# Designing a minibinder for ribosomal protein uL22

The target is bacterial large ribosomal subunit protein uL22.

Target sequence: MEFTAKQNNIRVSPQKLRLLVDLVRGKNVQKAIDEMHFSTKKLSKTVEKLLKSAVNNASQSRGVNLDNLYVKRAFVGKGPTMKRFMTRARGGASNILKRSSHITVILDEKQ

Starting binder: PLSEAEAERLRYEMRQIRRLMEQAEARRAARGGEPPPPDEEDDEDVFDLEFLYFMLRLYRERYGAEAVEAALAAQ

Predicted complex (target, then binder):
Amino acid sequence: MEFTAKQNNIRVSPQKLRLLVDLVRGKNVQKAIDEMHFSTKKLSKTVEKLLKSAVNNASQSRGVNLDNLYVKRAFVGKGPTMKRFMTRARGGASNILKRSSHITVILDEKQ
Amino acid sequence: PLSEAEAERLRYEMRQIRRLMEQAEARRAARGGEPPPPDEEDDEDVFDLEFLYFMLRLYRERYGAEAVEAALAAQ
């Protein structure tokens, strides 16, 4: 039985988030949460919170062994992008892109 | 065990991490001890060293330290 959590419009780069998500995919969910907890970065805390949400969804089902949950799938979609001015050493002010992401995690029990 | 495709991907990813770390170190050196710009941490295109070291730790846990060191040495 699969358990899903999703969050849209996270104010982080899809590229950065995808790198982190790729490293979490396939791991035991409690181990992944513990690993994300060690970092104070916004990106890490976002992933930690989403994984905890998926575990909470799983906890609502009877007969699910939470210790056997693993990250079966995790994927990142591109969200809205907005422009922001930033001063650069090489040419004064320039536009930077503030990207956002959609993230989905899907947990399942190991057989 | 790592397939050939997985090993090639790991080498590519370690090359990316190494370049990002070099860029982050260069930014720190160019500042000469000055603090970074106030909104640099909000810039989604800039990776800081703390995050990159955290990423390396995750890579070592997933693939094993020996495989990661071999991929870094293959540069």
């Amino acid at each position: 039985m699969e358990f899903t959590a999703k969050q849209n419009n996270i104010r982080v780069s899809p590229q950065k988030l995808r790198l982190l998500v790729d490293l979490v995919r396939g791991k035991n969910v409690q181990k992944a949460i513990d690993e994300m907890h060690f970092s104070t970065k916004k990106l890490s805390k976002t992933v930690e919170k989403l994984l905890k949400s998926a575990v909470n969804n799983a906890s609502q089902s009877r007969g699910v062994n939470l210790d056997n949950l693993y990250v079966k799938r995790a994927f990142v979609g591109k969200g809205p992008t907005m422009k922001r001015f930033m001063t650069r050493a090489r040419g004064g002010a320039s536009n930077i892109l503030k990207r956002s992401s959609h993230i989905t995690v899907i947990l399942d029990e190991k057989q | 065990p790592l397939s050939e495709a997985e090993a090639e991907r790991l080498r590519y990813e370690m090359r990316q991490i190494r370049r990002l770390m070099e860029q982050a170190e260069a930014r720190r050196a160019a500042r000469g001890g000055e603090p970074p710009p106030p909104d640099e941490e909000d810039d989604e295109d800039v990776f800081d060293l703390e995050f990159l070291y955290f990423m390396l730790r995750l890579y070592r846990e997933r693939y094993g330290a020996e495989a990661v060191e071999a991929a870094l040495a293959a540069q």

All structures and binding outcomes here are computer predictions, and none has been measured.

## The binder's third helix and the loop before it

Would a variant with the binder replacements Arg57Trp and Tyr59Ala bind better or worse than the starting design, our first baseline? Neither: predicted binding is about the same. Arg57 only grazes target Phe38, whereas tryptophan rests against Phe38 and Glu35. Alanine gives up most of Tyr59's contact with target Leu23, so gain and loss may cancel. The baseline stays.

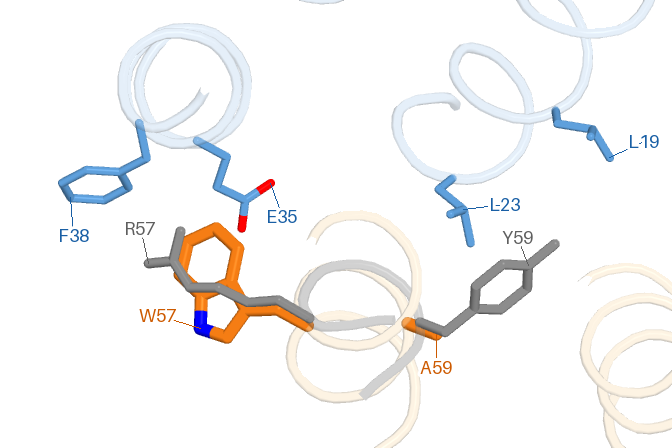
Arg57Trp and Tyr59Ala near target Leu19, Leu23, Glu35 and Phe38, with old side chains gray, new ones orange and target residues blue. Each close-up shows one of several predicted models, with close polar atoms joined by dashes; the discussion ignores those that don't recur across predictions.

Do Asp45Glu, Arg57Glu and Leu58Tyr together improve binding? No, predicted binding is far worse. Asp45 and Arg57 make only glancing contacts, but Leu58 nestles against target Leu23 and Glu35. The variant has no reliable placement on the target, so crowding by tyrosine or repulsion between Glu57 and target Glu35 can only be guesses.

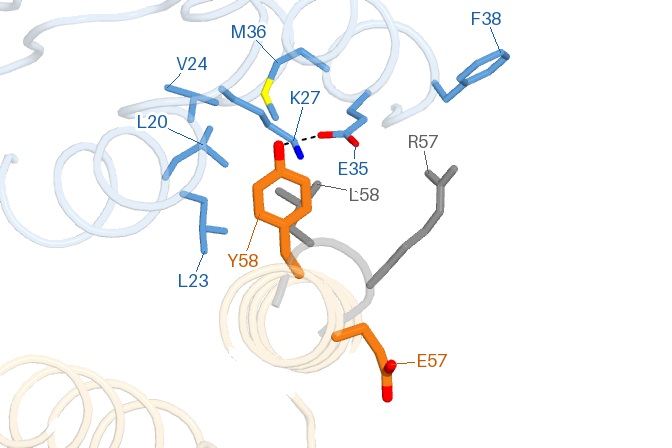
Leu58Tyr and Arg57Glu with target residues including Leu23, Glu35 and Phe38.

True or false: Arg57Tyr with Leu58Val makes a weaker binder? True, by prediction. The model cannot settle how this variant docks. Position 57 has already accepted an aromatic ring, so suspicion falls on valine, which may be too short to reach target Leu23 and Glu35.

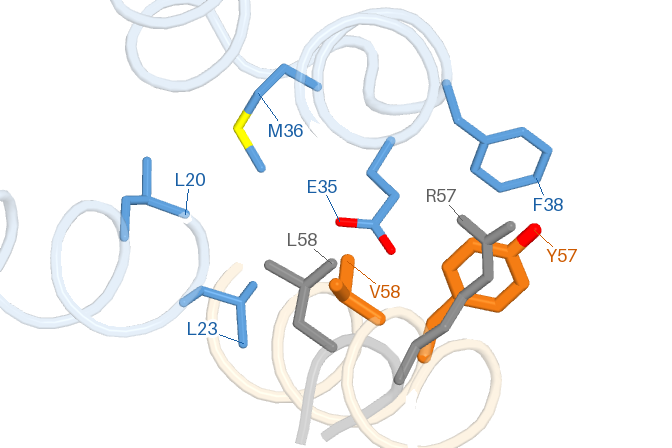
Leu58Val and Arg57Tyr with target residues including Leu23, Glu35 and Phe38.

Is a variant with Asp42Glu, Glu50Gly and Leu58Val better, worse or the same? It is predicted to be worse, again with an uncertain position. Asp42 merely brushes target Lys98, but glycine removes Glu50's salt bridge to target Lys41 and tends to loosen helices. Either that or the shortening of Leu58 could be responsible.

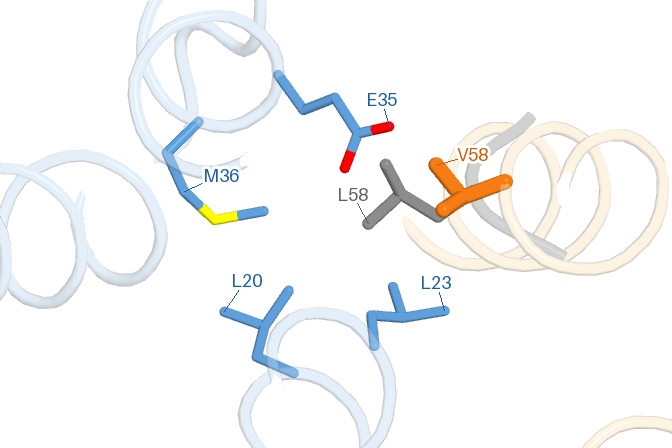
Leu58Val beside target Leu20, Leu23, Glu35 and Met36.

After Glu44His and Phe51Tyr, how well does the binder bind? About as well as before, the model predicts. Histidine keeps a hydrogen bond with target Ser13 but loses Glu44's contacts with Val12 and Lys16. Tyrosine stays against target Leu43, leaves Lys41 and bonds to the Lys16 backbone. The exchanges seem to balance, and neither replacement is kept.

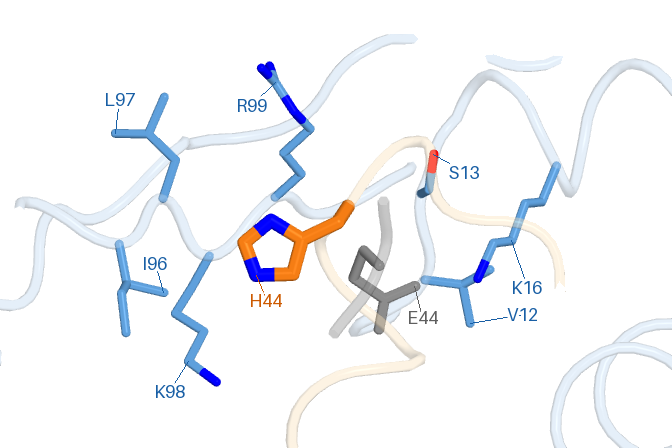
Glu44His with target residues including Val12, Ser13 and Lys16.

## The first helix and the surface around target Leu19 and Leu23

What is the expected affinity change for Gln16Val with Asp43Gly? A large increase. Gln16 has no lasting contact, while valine sits against target Gln15 and Leu19. Nearby, binder Ile17 now meets target Leu19, binder Leu20 meets target Lys16, and binder Tyr12 hydrogen-bonds to target Gln15. Gly43 loses the aspartate's backbone bond to target Lys16 and only skims Arg11 and Val12.

A small nonpolar side chain plausibly lets the first helix settle onto the target, though the two replacements are not tested separately. Both enter the new baseline.

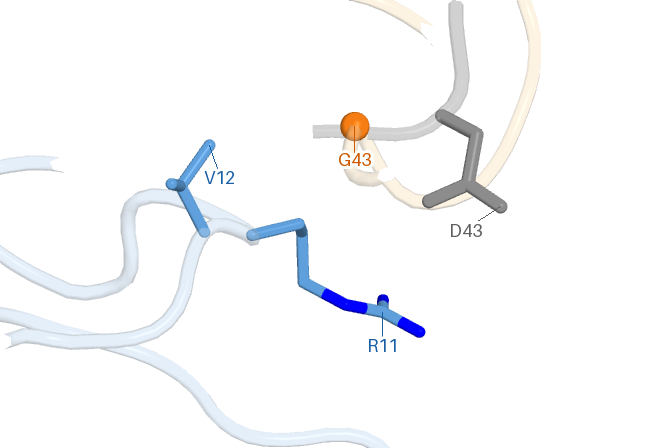
Asp43Gly near target Arg11 and Val12, with the old binder overlaid on the new pose.

Would Phe54Trp, Leu58Tyr and Glu61Asp bind better or worse than this baseline? Worse, according to the prediction. Tryptophan adds target Leu20 and Met36 to Phe54's contact with Ser39. Tyrosine keeps Leu58's partners, and aspartate, like Glu61, lies near the negative target Glu35. Binder Phe51 loses target Ser44, so the larger rings may disturb the fit, but the contacts offer no clear explanation.

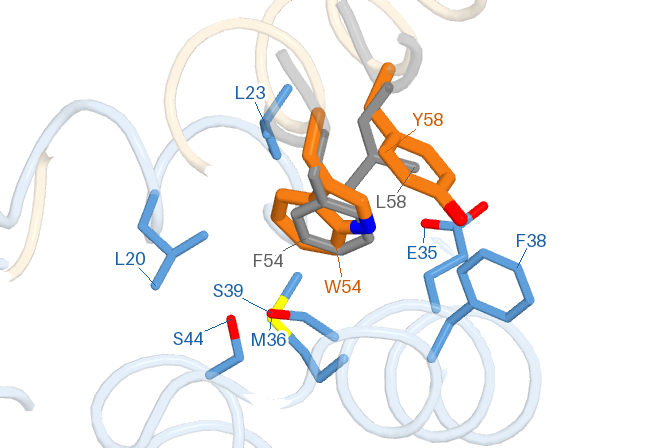
Phe54Trp and Leu58Tyr with target residues including Leu20, Leu23, Glu35, Met36 and Ser39.

Do Glu13Ile, Asp42Ala and Arg62Lys improve binding? No, computed binding is far worse, and no dependable complex emerges. In the baseline, Glu13 lies against target Leu19 and Asp22, Asp42 pairs with target Lys98, and Arg62 hydrogen-bonds to the backbone of target Asp22, Leu23 and Arg25. Lysine keeps the charge but lacks arginine's broad array of donors, which is one possible cause.

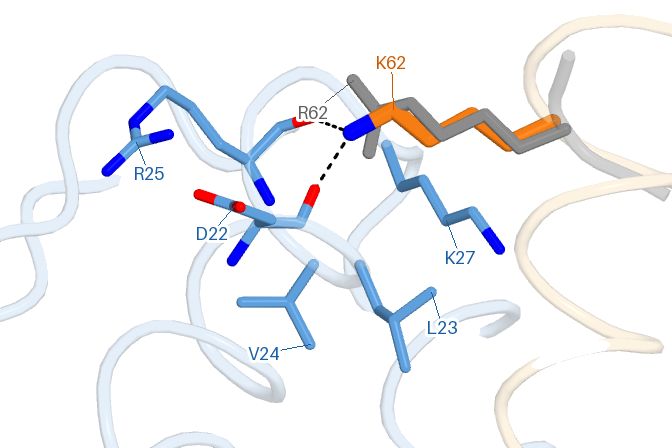
Arg62Lys beside target Asp22, Leu23, Val24, Arg25 and Lys27.

True or false: Asp42Val with Phe51Leu weakens binding? False; predicted binding barely shifts. Valine trades the salt bridge to target Lys98 for contact with target Lys42. Leucine keeps target Lys41 but loses the ring's contacts with Leu20, Ser39 and Ser44. Binder Asp48 and Glu50 close in on Lys41, and binder Met55 on target Leu23, perhaps compensating. The baseline is unchanged.

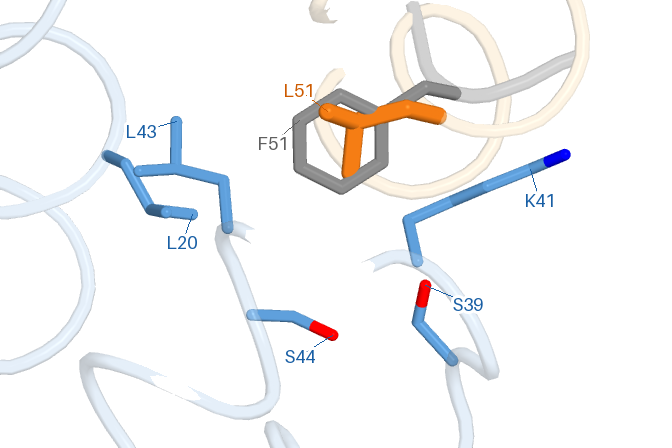
Phe51Leu among target Leu20, Ser39, Lys41, Leu43 and Ser44.

Is the variant with Val46Ile, Leu58Val and Tyr59Asn better, worse or the same? Far worse in the prediction, with no trustworthy docking. Val46 touches target Leu43, while Leu58 and Tyr59 both cover target Leu23, and the tyrosine also bonds to the target Leu19 backbone. Shortening both helix residues may leave Leu23 poorly covered.

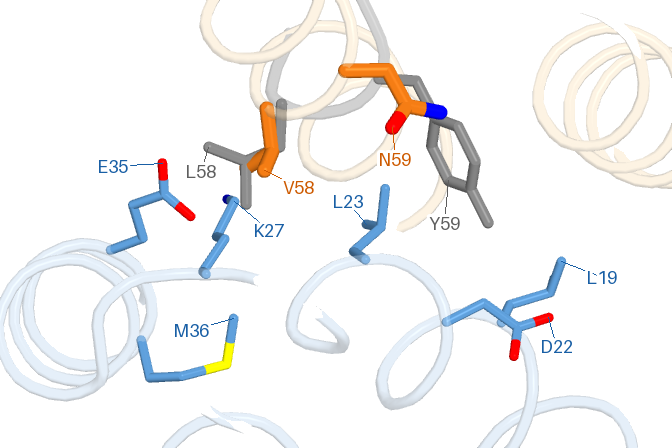
Leu58Val and Tyr59Asn with target residues including Leu19, Leu23 and Glu35.

After Leu58Lys and Arg62Met, how well does the binder bind? Probably less well, the model suggests. Lysine still reaches target Leu23 and Glu35, but brings a charge beside a nonpolar residue. Methionine touches target Leu23 and Lys27 and removes a like-charge pairing with the latter, yet cannot make Arg62's hydrogen bonds to the target backbone. Those bonds may be worth more than the relief.

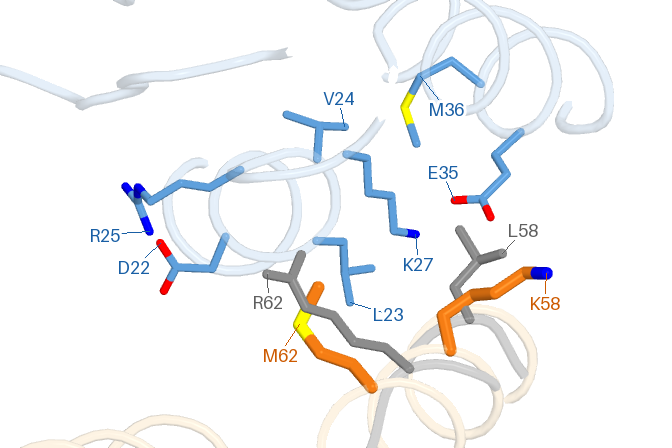
Arg62Met and Leu58Lys with target residues including Asp22, Leu23, Arg25, Lys27 and Glu35.

## The surface around target Gln15, Lys16 and Lys41

What is the expected affinity change for Asp39Gln, Phe51Glu and Tyr59Val? A decrease. Position 39 stays clear of the target. Glu51 forms a salt bridge with target Lys16 and keeps Lys41, but abandons Leu20, Ser39 and Ser44. Val59 retains target Leu23 without tyrosine's hydrogen bond. The binder shifts, and its Tyr12 and Val16 lose target Gln15, so the new charge pairing seems a poor trade.

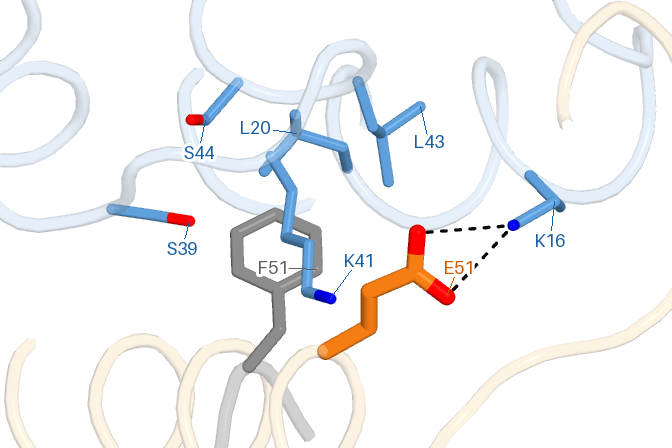
Phe51Glu with target residues including Lys16, Leu20, Ser39 and Lys41.

Would Val16Thr with Phe51Ile bind better or worse than the baseline? The prediction is worse. Threonine keeps valine's contacts with target Gln15 and Leu19, while isoleucine holds only target Lys41. Leucine at 51 has the same reduced reach in a neutral variant, so threonine's polar hydroxyl beside Leu19 may be the cost. Isoleucine's branched shape could also matter.

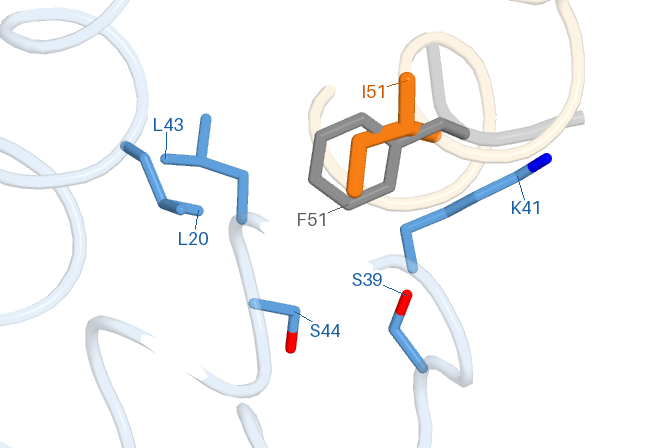
Phe51Ile among target Leu20, Ser39, Lys41, Leu43 and Ser44.

Do Val16Arg, Ile17Val and Phe47His improve binding? No, predicted binding falls sharply, and the placement is too uncertain to read. All three replace nonpolar contacts: binder Val16 and Ile17 meet target Leu19, and Phe47 lies against target Val12, Lys16 and Leu43. A charged, a shorter and a more polar side chain could each weaken that cover.

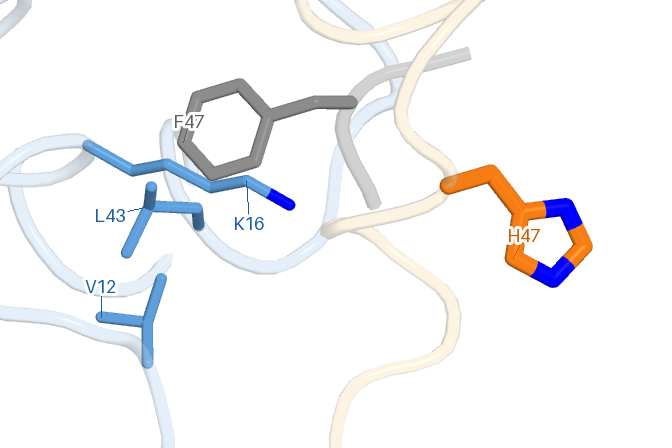
Phe47His near target Val12, Lys16 and Leu43.

True or false: Val16Arg with Arg19Glu makes a weaker binder? True, and the predicted loss is large. Binder position 19 has no stable contact before or after. Arg16 loses target Leu19 and scarcely reaches Gln15, the binder moves, and its Tyr12 no longer bonds to Gln15. Arginine is probably too long and polar for valine's place.

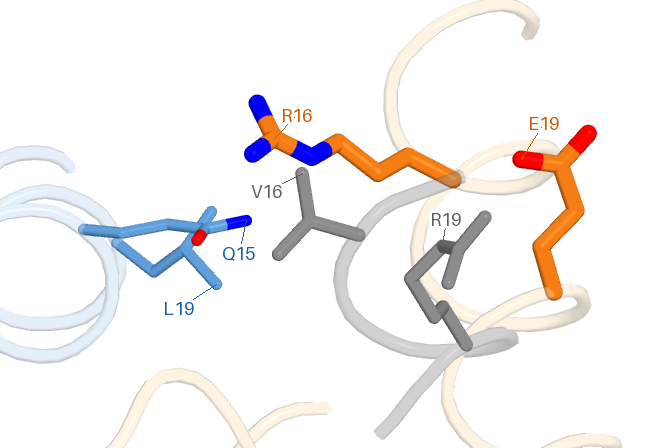
Val16Arg and Arg19Glu near target Gln15 and Leu19.

Is a variant with Glu13Arg, Gly43Asp and Glu44Pro better, worse or the same? It is predicted to be better. Glu13 faces the equally negative target Asp22. Arginine turns that into a salt bridge, keeps target Leu19 and adds Arg18. The restored Asp43 only brushes target Arg11.

Pro44 gives up a salt bridge with target Lys16 and leans on Arg11, while binder Asp45 takes up contacts with target Val12, Ser13 and Lys16. The charge reversal is an appealing explanation, though the rearranged loop may contribute. All three replacements join the baseline.

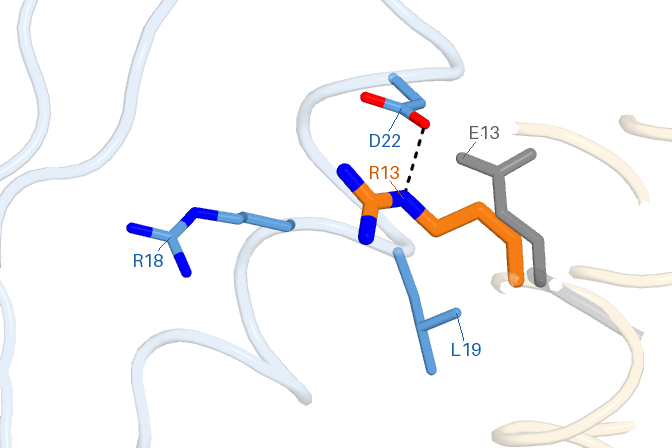
Glu13Arg beside target Arg18, Leu19 and Asp22.

After Val16Thr and Phe47Ile, how well does the binder bind? Far less well, by prediction. Threonine loses its hold on target Gln15 and Leu19. Isoleucine meets those residues instead and keeps target Lys16, but leaves Phe47's other partner, Leu43. The binder shifts and its Tyr12 loses its hydrogen bond, suggesting that one or both replacements unseat the first helix.

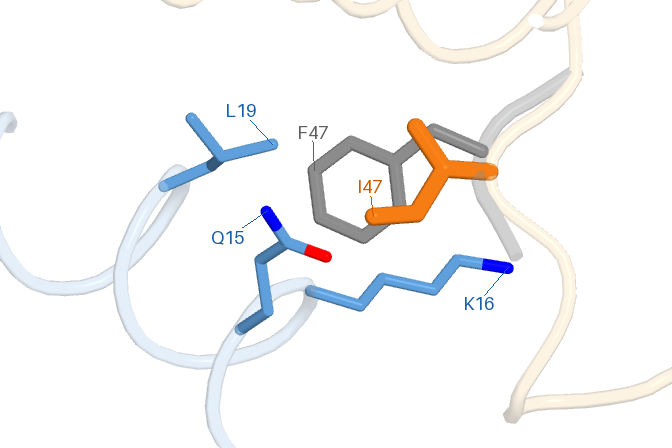
Phe47Ile near target Gln15, Lys16 and Leu19, with the old binder overlaid on the new pose.

## The whole interface

The best design differs from the start by Glu13Arg, Gln16Val and Glu44Pro. It is predicted to bind far better, with a confidently modelled interface.

Final binder: PLSEAEAERLRYRMRVIRRLMEQAEARRAARGGEPPPPDEEDDPDVFDLEFLYFMLRLYRERYGAEAVEAALAAQ

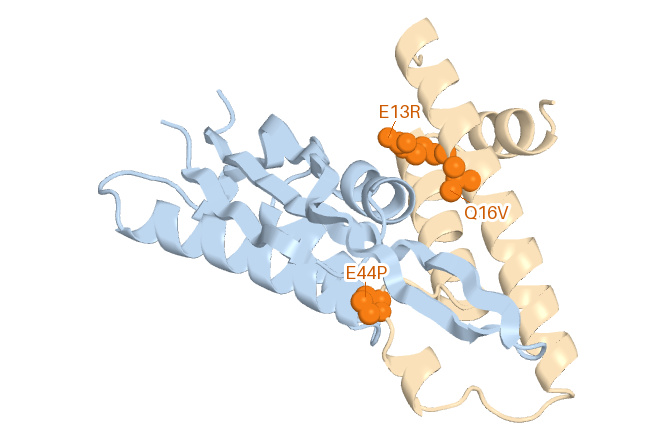
The final complex, with the target pale blue, the binder pale orange and side chains that differ from the start as orange spheres.

The predictions favor nonpolar cover for target Leu19, Leu20 and Leu23, supplied by binder Val16, Ile17, Phe51, Met55, Leu58 and Tyr59, with Phe47 against target Lys16 and Leu43. Around this core they favor matched polar partners: binder Arg13 for target Asp22, Tyr12 for Gln15, Asp45 for Ser13 and Lys16, Asp48 for Lys41, and Arg62 for the backbone near Leu23.

Binder position 16 appears to need a small nonpolar side chain, so the predictions argue against threonine or arginine there. They also discourage replacing Phe47, Leu58 or Arg62, although each is changed only alongside other residues. Position 51 is more forgiving, with tyrosine or leucine in neutral variants, but those carrying glutamate or isoleucine fare worse. Extra contacts alone promise little; the predictions favor keeping both the first and third helices seated on the target.